The target was a DUF1854 domain-containing protein from Thermoprotei.

Target sequence: MRGMHADNILRELKMLDPRHVRVLEARLDEVDVEIEGRVYCGVRPRRPFPYSYPEIVIFYRDEEELGMLRDYRKLDPRSRELLERVLRIIYFMPRVKKILGVRSAKGKYEWRVVTDKGPVTFYTWSRCIRLLRDGRLLIRDADGRVYMVEDPEKLDSKSRLYLSMMM

Starting minibinder sequence: MKISLLTALYLFLILVGFSPSSSEFERLFQSKESLDRIYGKFKKIMEERRGNLPPEAKEEFREVERLYEEVRRR

Structure prediction before any mutation:
Amino acid sequence: MRGMHADNILRELKMLDPRHVRVLEARLDEVDVEIEGRVYCGVRPRRPFPYSYPEIVIFYRDEEELGMLRDYRKLDPRSRELLERVLRIIYFMPRVKKILGVRSAKGKYEWRVVTDKGPVTFYTWSRCIRLLRDGRLLIRDADGRVYMVEDPEKLDSKSRLYLSMMM
Amino acid sequence: MKISLLTALYLFLILVGFSPSSSEFERLFQSKESLDRIYGKFKKIMEERRGNLPPEAKEEFREVERLYEEVRRR
Repeated sequence: MRGMHADNILRELKMLDPRHVRVLEARLDEVDVEIEGRVYCGVRPRRPFPYSYPEIVIFYRDEEELGMLRDYRKLDPRSRELLERVLRIIYFMPRVKKILGVRSAKGKYEWRVVTDKGPVTFYTWSRCIRLLRDGRLLIRDADGRVYMVEDPEKLDSKSRLYLSMMM
Repeated sequence: MKISLLTALYLFLILVGFSPSSSEFERLFQSKESLDRIYGKFKKIMEERRGNLPPEAKEEFREVERLYEEVRRR
């Protein structure tokens, strides 16, 4: 039995040459990237194996795979810096899963929150929430740290109430 | 976001410590037995690390299982 033909496999594998990839801009969790002379905007980078191989990055636009870098650290220094900035936001910014409480304390608001990185207590001033155009929310604490609510409508009713009270 | 079958295969090979060139890639599709042998190595690595995985790594292992089944089904 013959498996899939190797030429077909290699042609369909979108392995990118880092010498032909330029990261042009970084905005929150997206980049604008030039791949072999063509510019793609609003590209979302992802690490398929963030623990085992953090150097592997796949670029997506509108859920479509644009290509993969085996090791993004081989990009030119500017492109690497911009990509790392976005990857830091994607992989180190905590995602809110549940809001256990928000109360006035010490002249600020004390939040007790469960995130994908574990439970956390943080403090905010008023007007600490920014609504993004795609419906996500960012919560900025008094120390400048940011927490993301990826889908506010999927939170439980108490969490949604706390969010609405702080908006 | 979806991963193409080819990207899934490549990522699976990288995860088990295999660094495929074009010819190595070609050899893997010569037989189902070669792919099953490589997955066997992955499963052994998984069992050795099972109890020490942080929550984020559990998602990684579930994705690898999905990738293997996708590749094997063809």

Nothing was measured in a laboratory, and every structure and outcome here is a computed prediction.

The first design made the swaps Q30L+R74K in loop regions of the binder. The starting binder could not be placed reliably on the target, so neither old residue had a known partner. Predicted binding was worse than that of the start. The variant's placement was just as uncertain, leaving no contacts to explain the decline, and both swaps were discarded.

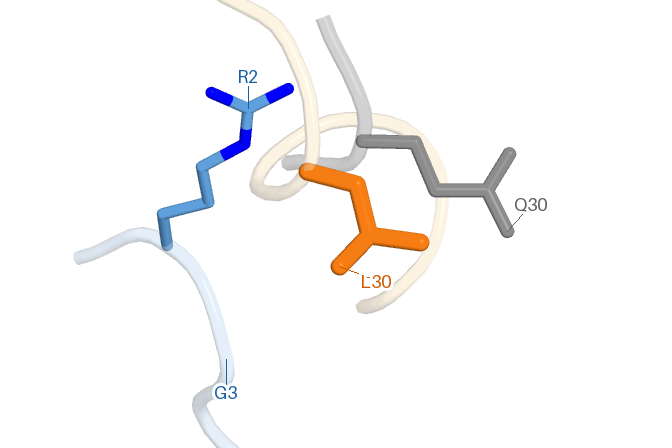
Q30L with target R2 and G3; in the close-ups the old side chain is gray, the new one orange and the target's residues blue. The close-ups each come from a single predicted structure, whose polar contacts are dashed; the description keeps to bonds found in a majority of the models.

L67F put an aromatic ring in the binder's fourth helix, where the leucine likewise had no established contacts. The modelled interaction with the target was essentially unaffected. There was still no dependable binding arrangement, and the start remained the best design so far.

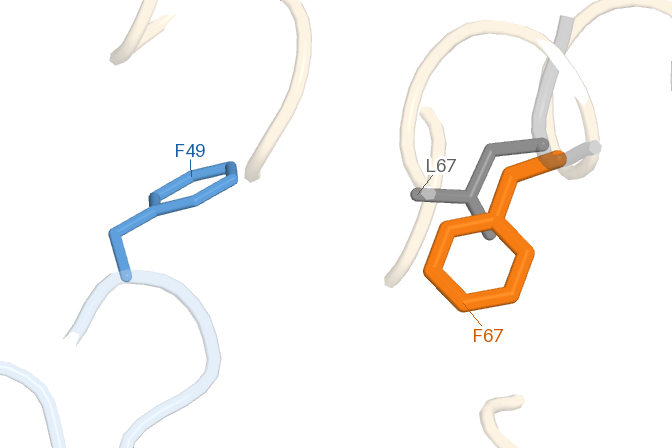
L67F with target F49.

E60F, in the same helix, replaced a glutamate whose partners were also unknown. Introducing it greatly raised the binder's predicted affinity. The complex now took on a well-defined arrangement, with binder F60 resting against F49 in a target loop. An exposed phenylalanine offers a charged carboxylate little in return for shedding its water, whereas another ring can bury nonpolar surface against it. That pairing probably helped anchor the binder, and E60F was carried forward.

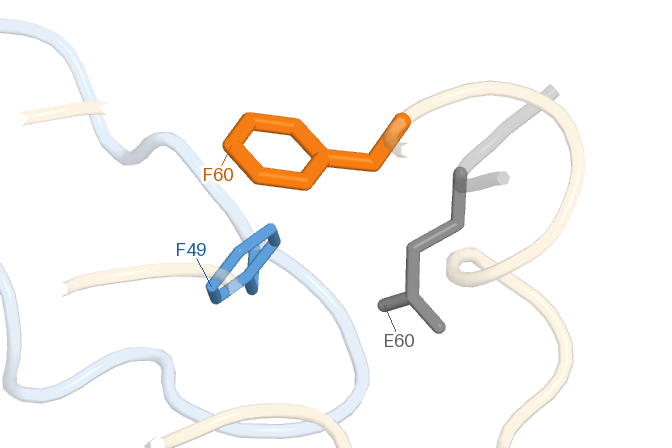
E60F with target F49, the old binder laid onto the new pose.

The next design added S22P+E69R. Binder S22, in the second helix, lay against target M15, while E69, in the fourth, had no consistent partner on the target. Predicted binding surpassed that of the best design so far. P22 kept the contact with M15, and R69 made no lasting contact. Proline's nonpolar ring may suit methionine better than a hydroxyl does, and it can stiffen the beginning of a helix, but the gain could not be assigned to either swap alone. Both were kept.

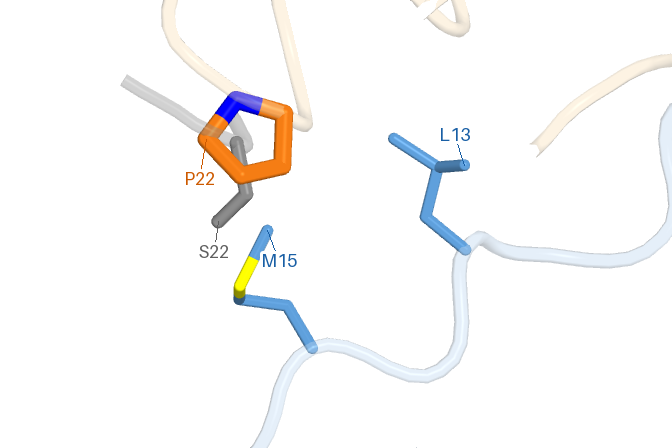
S22P with target L13 and M15.

P22L+F25A altered the binder's second helix where P22 met target M15 and F25 met target L13. The prediction was a large reduction in binding. L22 no longer held on to the target, and A25 only grazed L13. A methyl group cannot cover the surface that a phenyl ring does, and leucine lacks proline's rigidity, so either swap could have loosened this hydrophobic patch. Neither was retained.

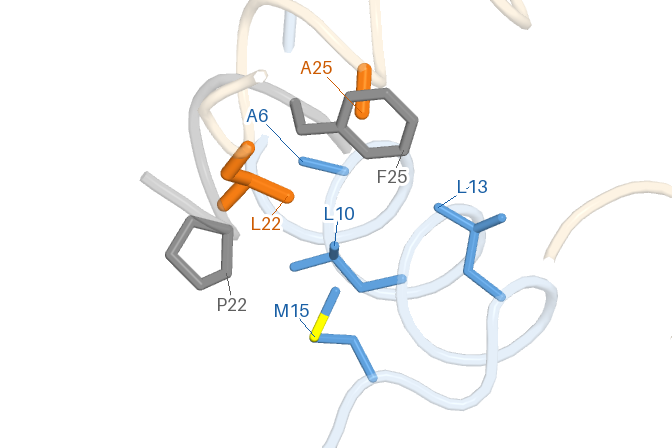
P22L+F25A with target A6, L10, L13 and M15.

Y10L changed a tyrosine in the binder's first helix that lay against target L13, M15 and M68. As a result, computed affinity fell sharply. The leucine reached only M15. Hydrophobic character alone was evidently insufficient: the long, flat ring seemed necessary to bridge the target's L13–M15 loop and the strand bearing M68. The tyrosine stayed.

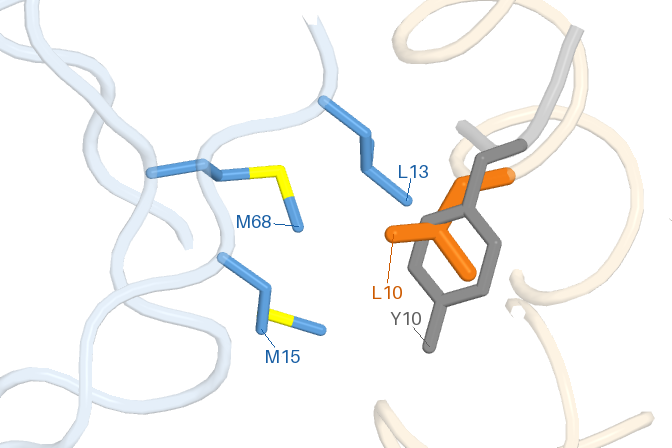
Y10L with target L13, M15 and M68.

P54L+E56D paired a binder loop swap with one in the fourth helix. Binder P54 only brushed target S52. Binder E56 lay along target F49, P50, Y51 and S52, hydrogen bonding to the backbone of Y51 and S52 and to the S52 side chain. Modelled binding was far worse than that of the best design so far.

L54 still just brushed S52, while D56 kept only a hydrogen bond to that serine. Elsewhere, binder K2 lost its backbone hydrogen bonds with target E63 and E65. Aspartate has glutamate's charge but is one methylene shorter, so inadequate reach was a likely cause, although the loss of the proline could have contributed. The pair was dropped.

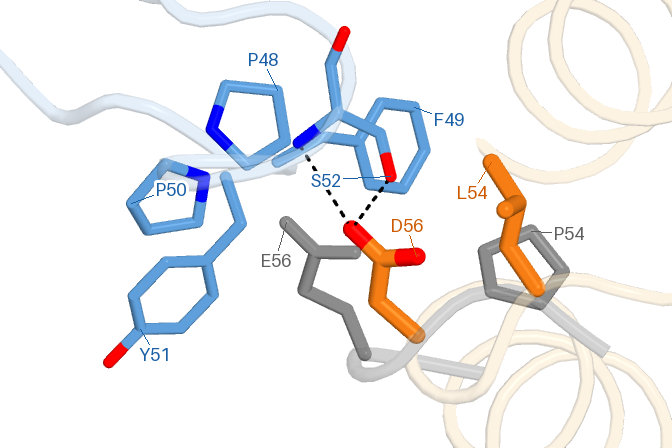
P54L+E56D with target P48, F49, P50, Y51 and S52.

L6M replaced a leucine in the binder's first helix that touched target L10, E12 and L13. The predicted interaction was about the same. The methionine kept target L10 and gained I9 while leaving E12 and L13. A flexible nonpolar chain apparently traded one part of this surface for another at little cost, and the swap was not adopted.

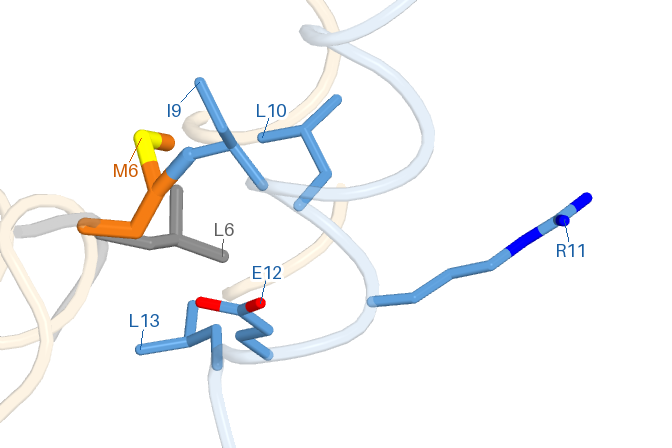
L6M with target I9, L10, R11, E12 and L13.

L11F+E56V combined swaps in the binder's first and fourth helices. Binder L11 sat among target P48, F49, I56 and M68, and binder E56 gripped the target loop from F49 to S52. Introducing the pair greatly lowered predicted affinity. The binder could no longer be positioned with confidence. Phenylalanine may have crowded the leucine's site, and valine cannot supply glutamate's side-chain hydrogen bonds, but the two effects could not be separated. Both swaps were rejected.

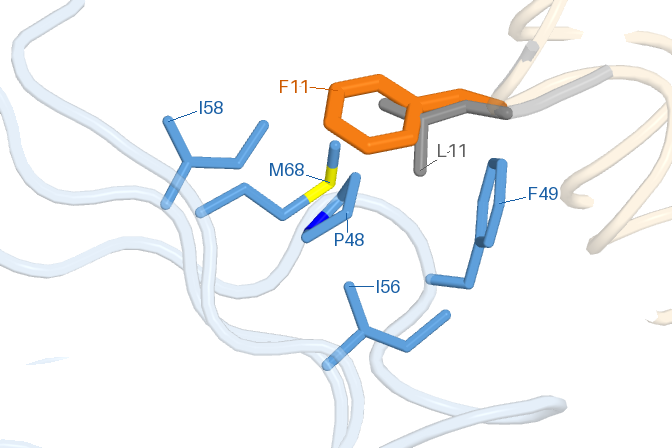
L11F with target P48, F49, I56, I58 and M68, the variant laid onto the earlier design's pose.

M1A+I3V+E56K shortened side chains at the binder's N-terminus and reversed the charge at position 56. Binder M1 lay against target R44, R46 and Y60, binder I3 against target I58, Y60 and E65, and binder E56 along the F49–S52 loop. Predicted binding trailed far behind that of the best design so far. Again no trustworthy arrangement emerged. The smaller residues would cover less of the target's strands, and lysine donates hydrogen bonds where glutamate accepts them. Any of these could have mattered, and none of the swaps was kept.

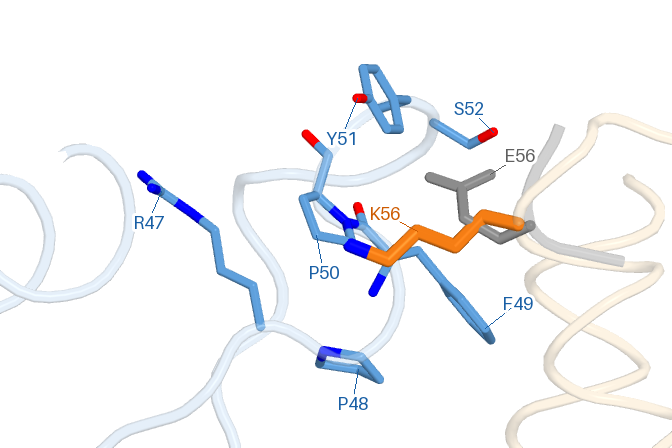
E56K with target R47, P48, F49, P50, Y51 and S52, the variant laid onto the earlier design's pose.

F25T+E56H replaced the binder ring that covered target L13 and the glutamate bonded to target Y51 and S52. The computed effect was a marked weakening of binding. T25 scarcely reached L13, H56 had no stable partner, and the binder shifted. Binder T7 gained contact with target M68 and binder Y10 with target R70, but binder K2 lost its backbone bonds to target E63 and E65, and binder I3 left E65. The new contacts apparently did not compensate for those given up. The pair was discarded, with neither swap singled out as the cause.

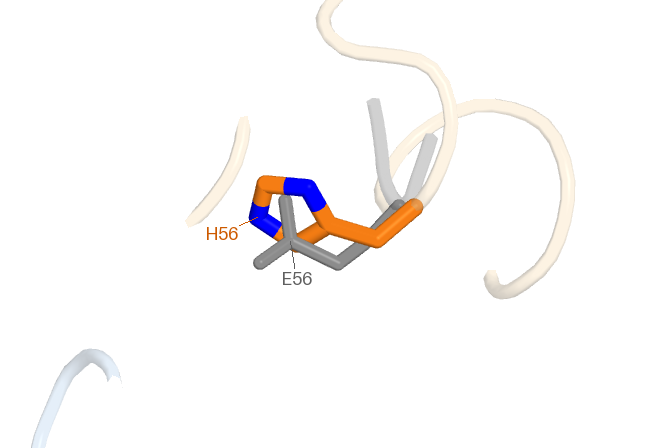
F25T+E56H, shown at position 56 with the old binder laid onto the new pose and no target residue close enough to be drawn.

L28E introduced a charge in the binder's second helix, at a leucine with no regular target contact. Predicted affinity held about level. The glutamate also stayed clear of the target, which probably explained the tolerance. Elsewhere, binder V71 picked up target N8, while binder L6 lost target L10 and binder L11 lost target I56. The best design so far was unchanged.

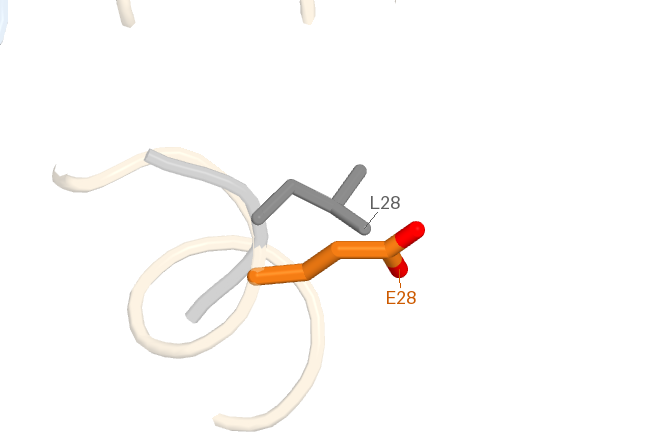
L28E, with no target residue close enough to be drawn.

M1L changed only the binder's first residue, which rested on target R44, R46 and Y60. Modelled binding was worse than that of the best design so far. Leucine kept R46 and Y60 and touched target E63, but lost R44. Methionine's slender, unbranched chain may fit along these long side chains better than a branched one, and it was retained.

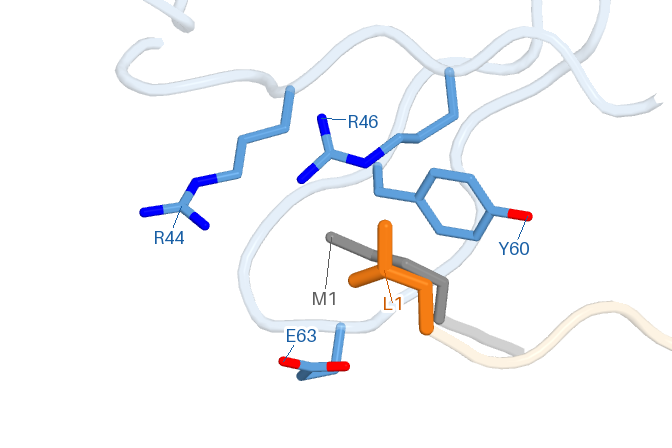
M1L with target R44, R46, Y60 and E63.

M1Y put an aromatic residue in place of the same methionine, against target R44, R46 and Y60. The predicted interaction was disfavoured. Yet the tyrosine touched all of these as well as target E63, and hydrogen bonded to both arginines. The contacts did not explain the decline, though a preference for a flexible, unbranched chain would fit both this result and M1L. The methionine stayed.

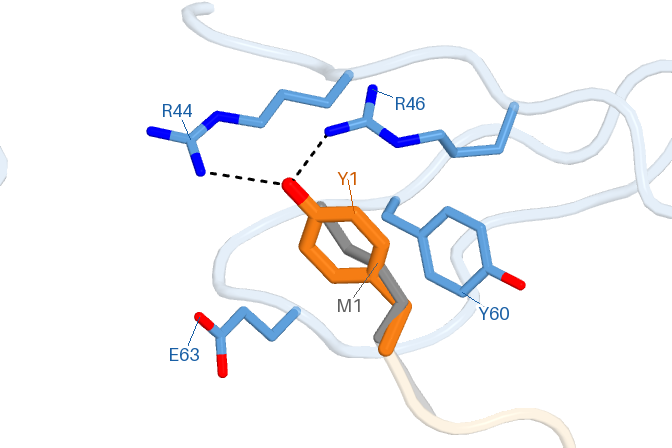
M1Y with target R44, R46, Y60 and E63.

V16L+L28E+S34A changed the binder's first, second and third helices, at positions with no persistent target contact. Introducing these swaps raised predicted affinity above that of the best design so far. The new residues did not engage the target either. Binder L11 lost target I56 and binder E26 came close to the like-charged target E12, neither of which explained a gain. Leucine and alanine favor helices more than valine and serine do, so a steadier fold was plausible. L28E alone had made little difference, but the contributions within this combination remained unresolved. All three swaps were kept.

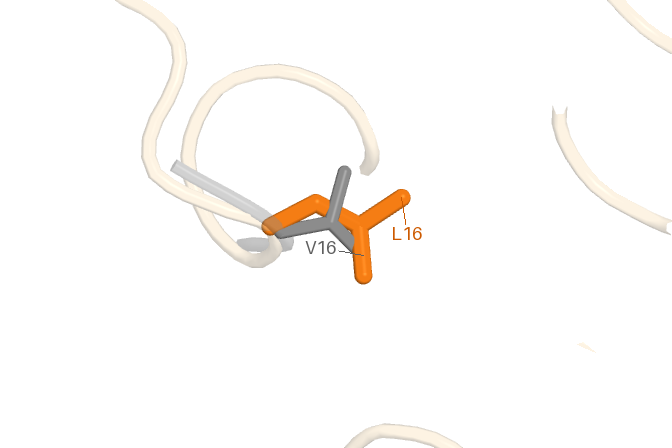
V16L, with no target residue close enough to be drawn.

That design was the best overall, carrying V16L+S22P+L28E+S34A+E60F+E69R. It had a confidently modelled interface and far better predicted binding than the start.

Final sequence: MKISLLTALYLFLILLGFSPSPSEFEREFQSKEALDRIYGKFKKIMEERRGNLPPEAKEFFREVERLYREVRRR

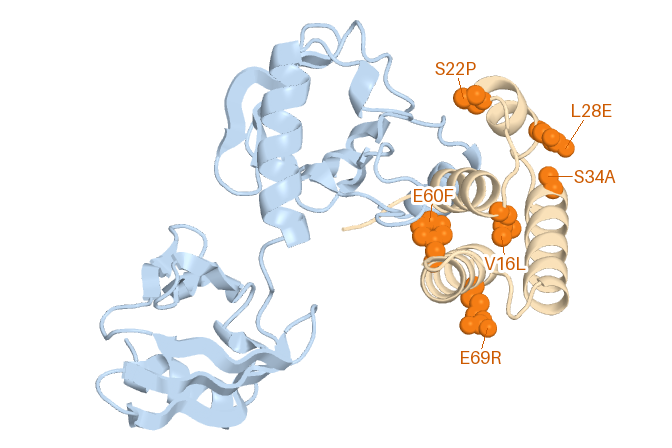
The whole final complex, with the target pale blue, the binder pale orange and the side chains that differ from the start as orange spheres.

The predictions favored nonpolar coverage of two target patches. Around target F49, they favored phenylalanine at binder position 60, the clearest single gain, with binder L11 and L15 on the same residue. At target L13 and M15, they favored tyrosine at binder position 10 and, on evidence from combined swaps, phenylalanine at 25 and proline at 22.

Polar recognition came from binder E56, bonded to target Y51 and S52. Every design that replaced it fared far worse, although each carried other swaps too. At the binder's N-terminus, the favored arrangement placed a flexible methionine on target R44, R46 and Y60, I3 against target Y60 and E65, and the K2 backbone alongside target E63 and E65.

Binder positions 6 and 28 tolerated the swaps tried. The predictions argued against shrinking the aromatic side chains, giving up glutamate's reach and charge at 56, or putting leucine or tyrosine at position 1, even where a replacement made additional contacts.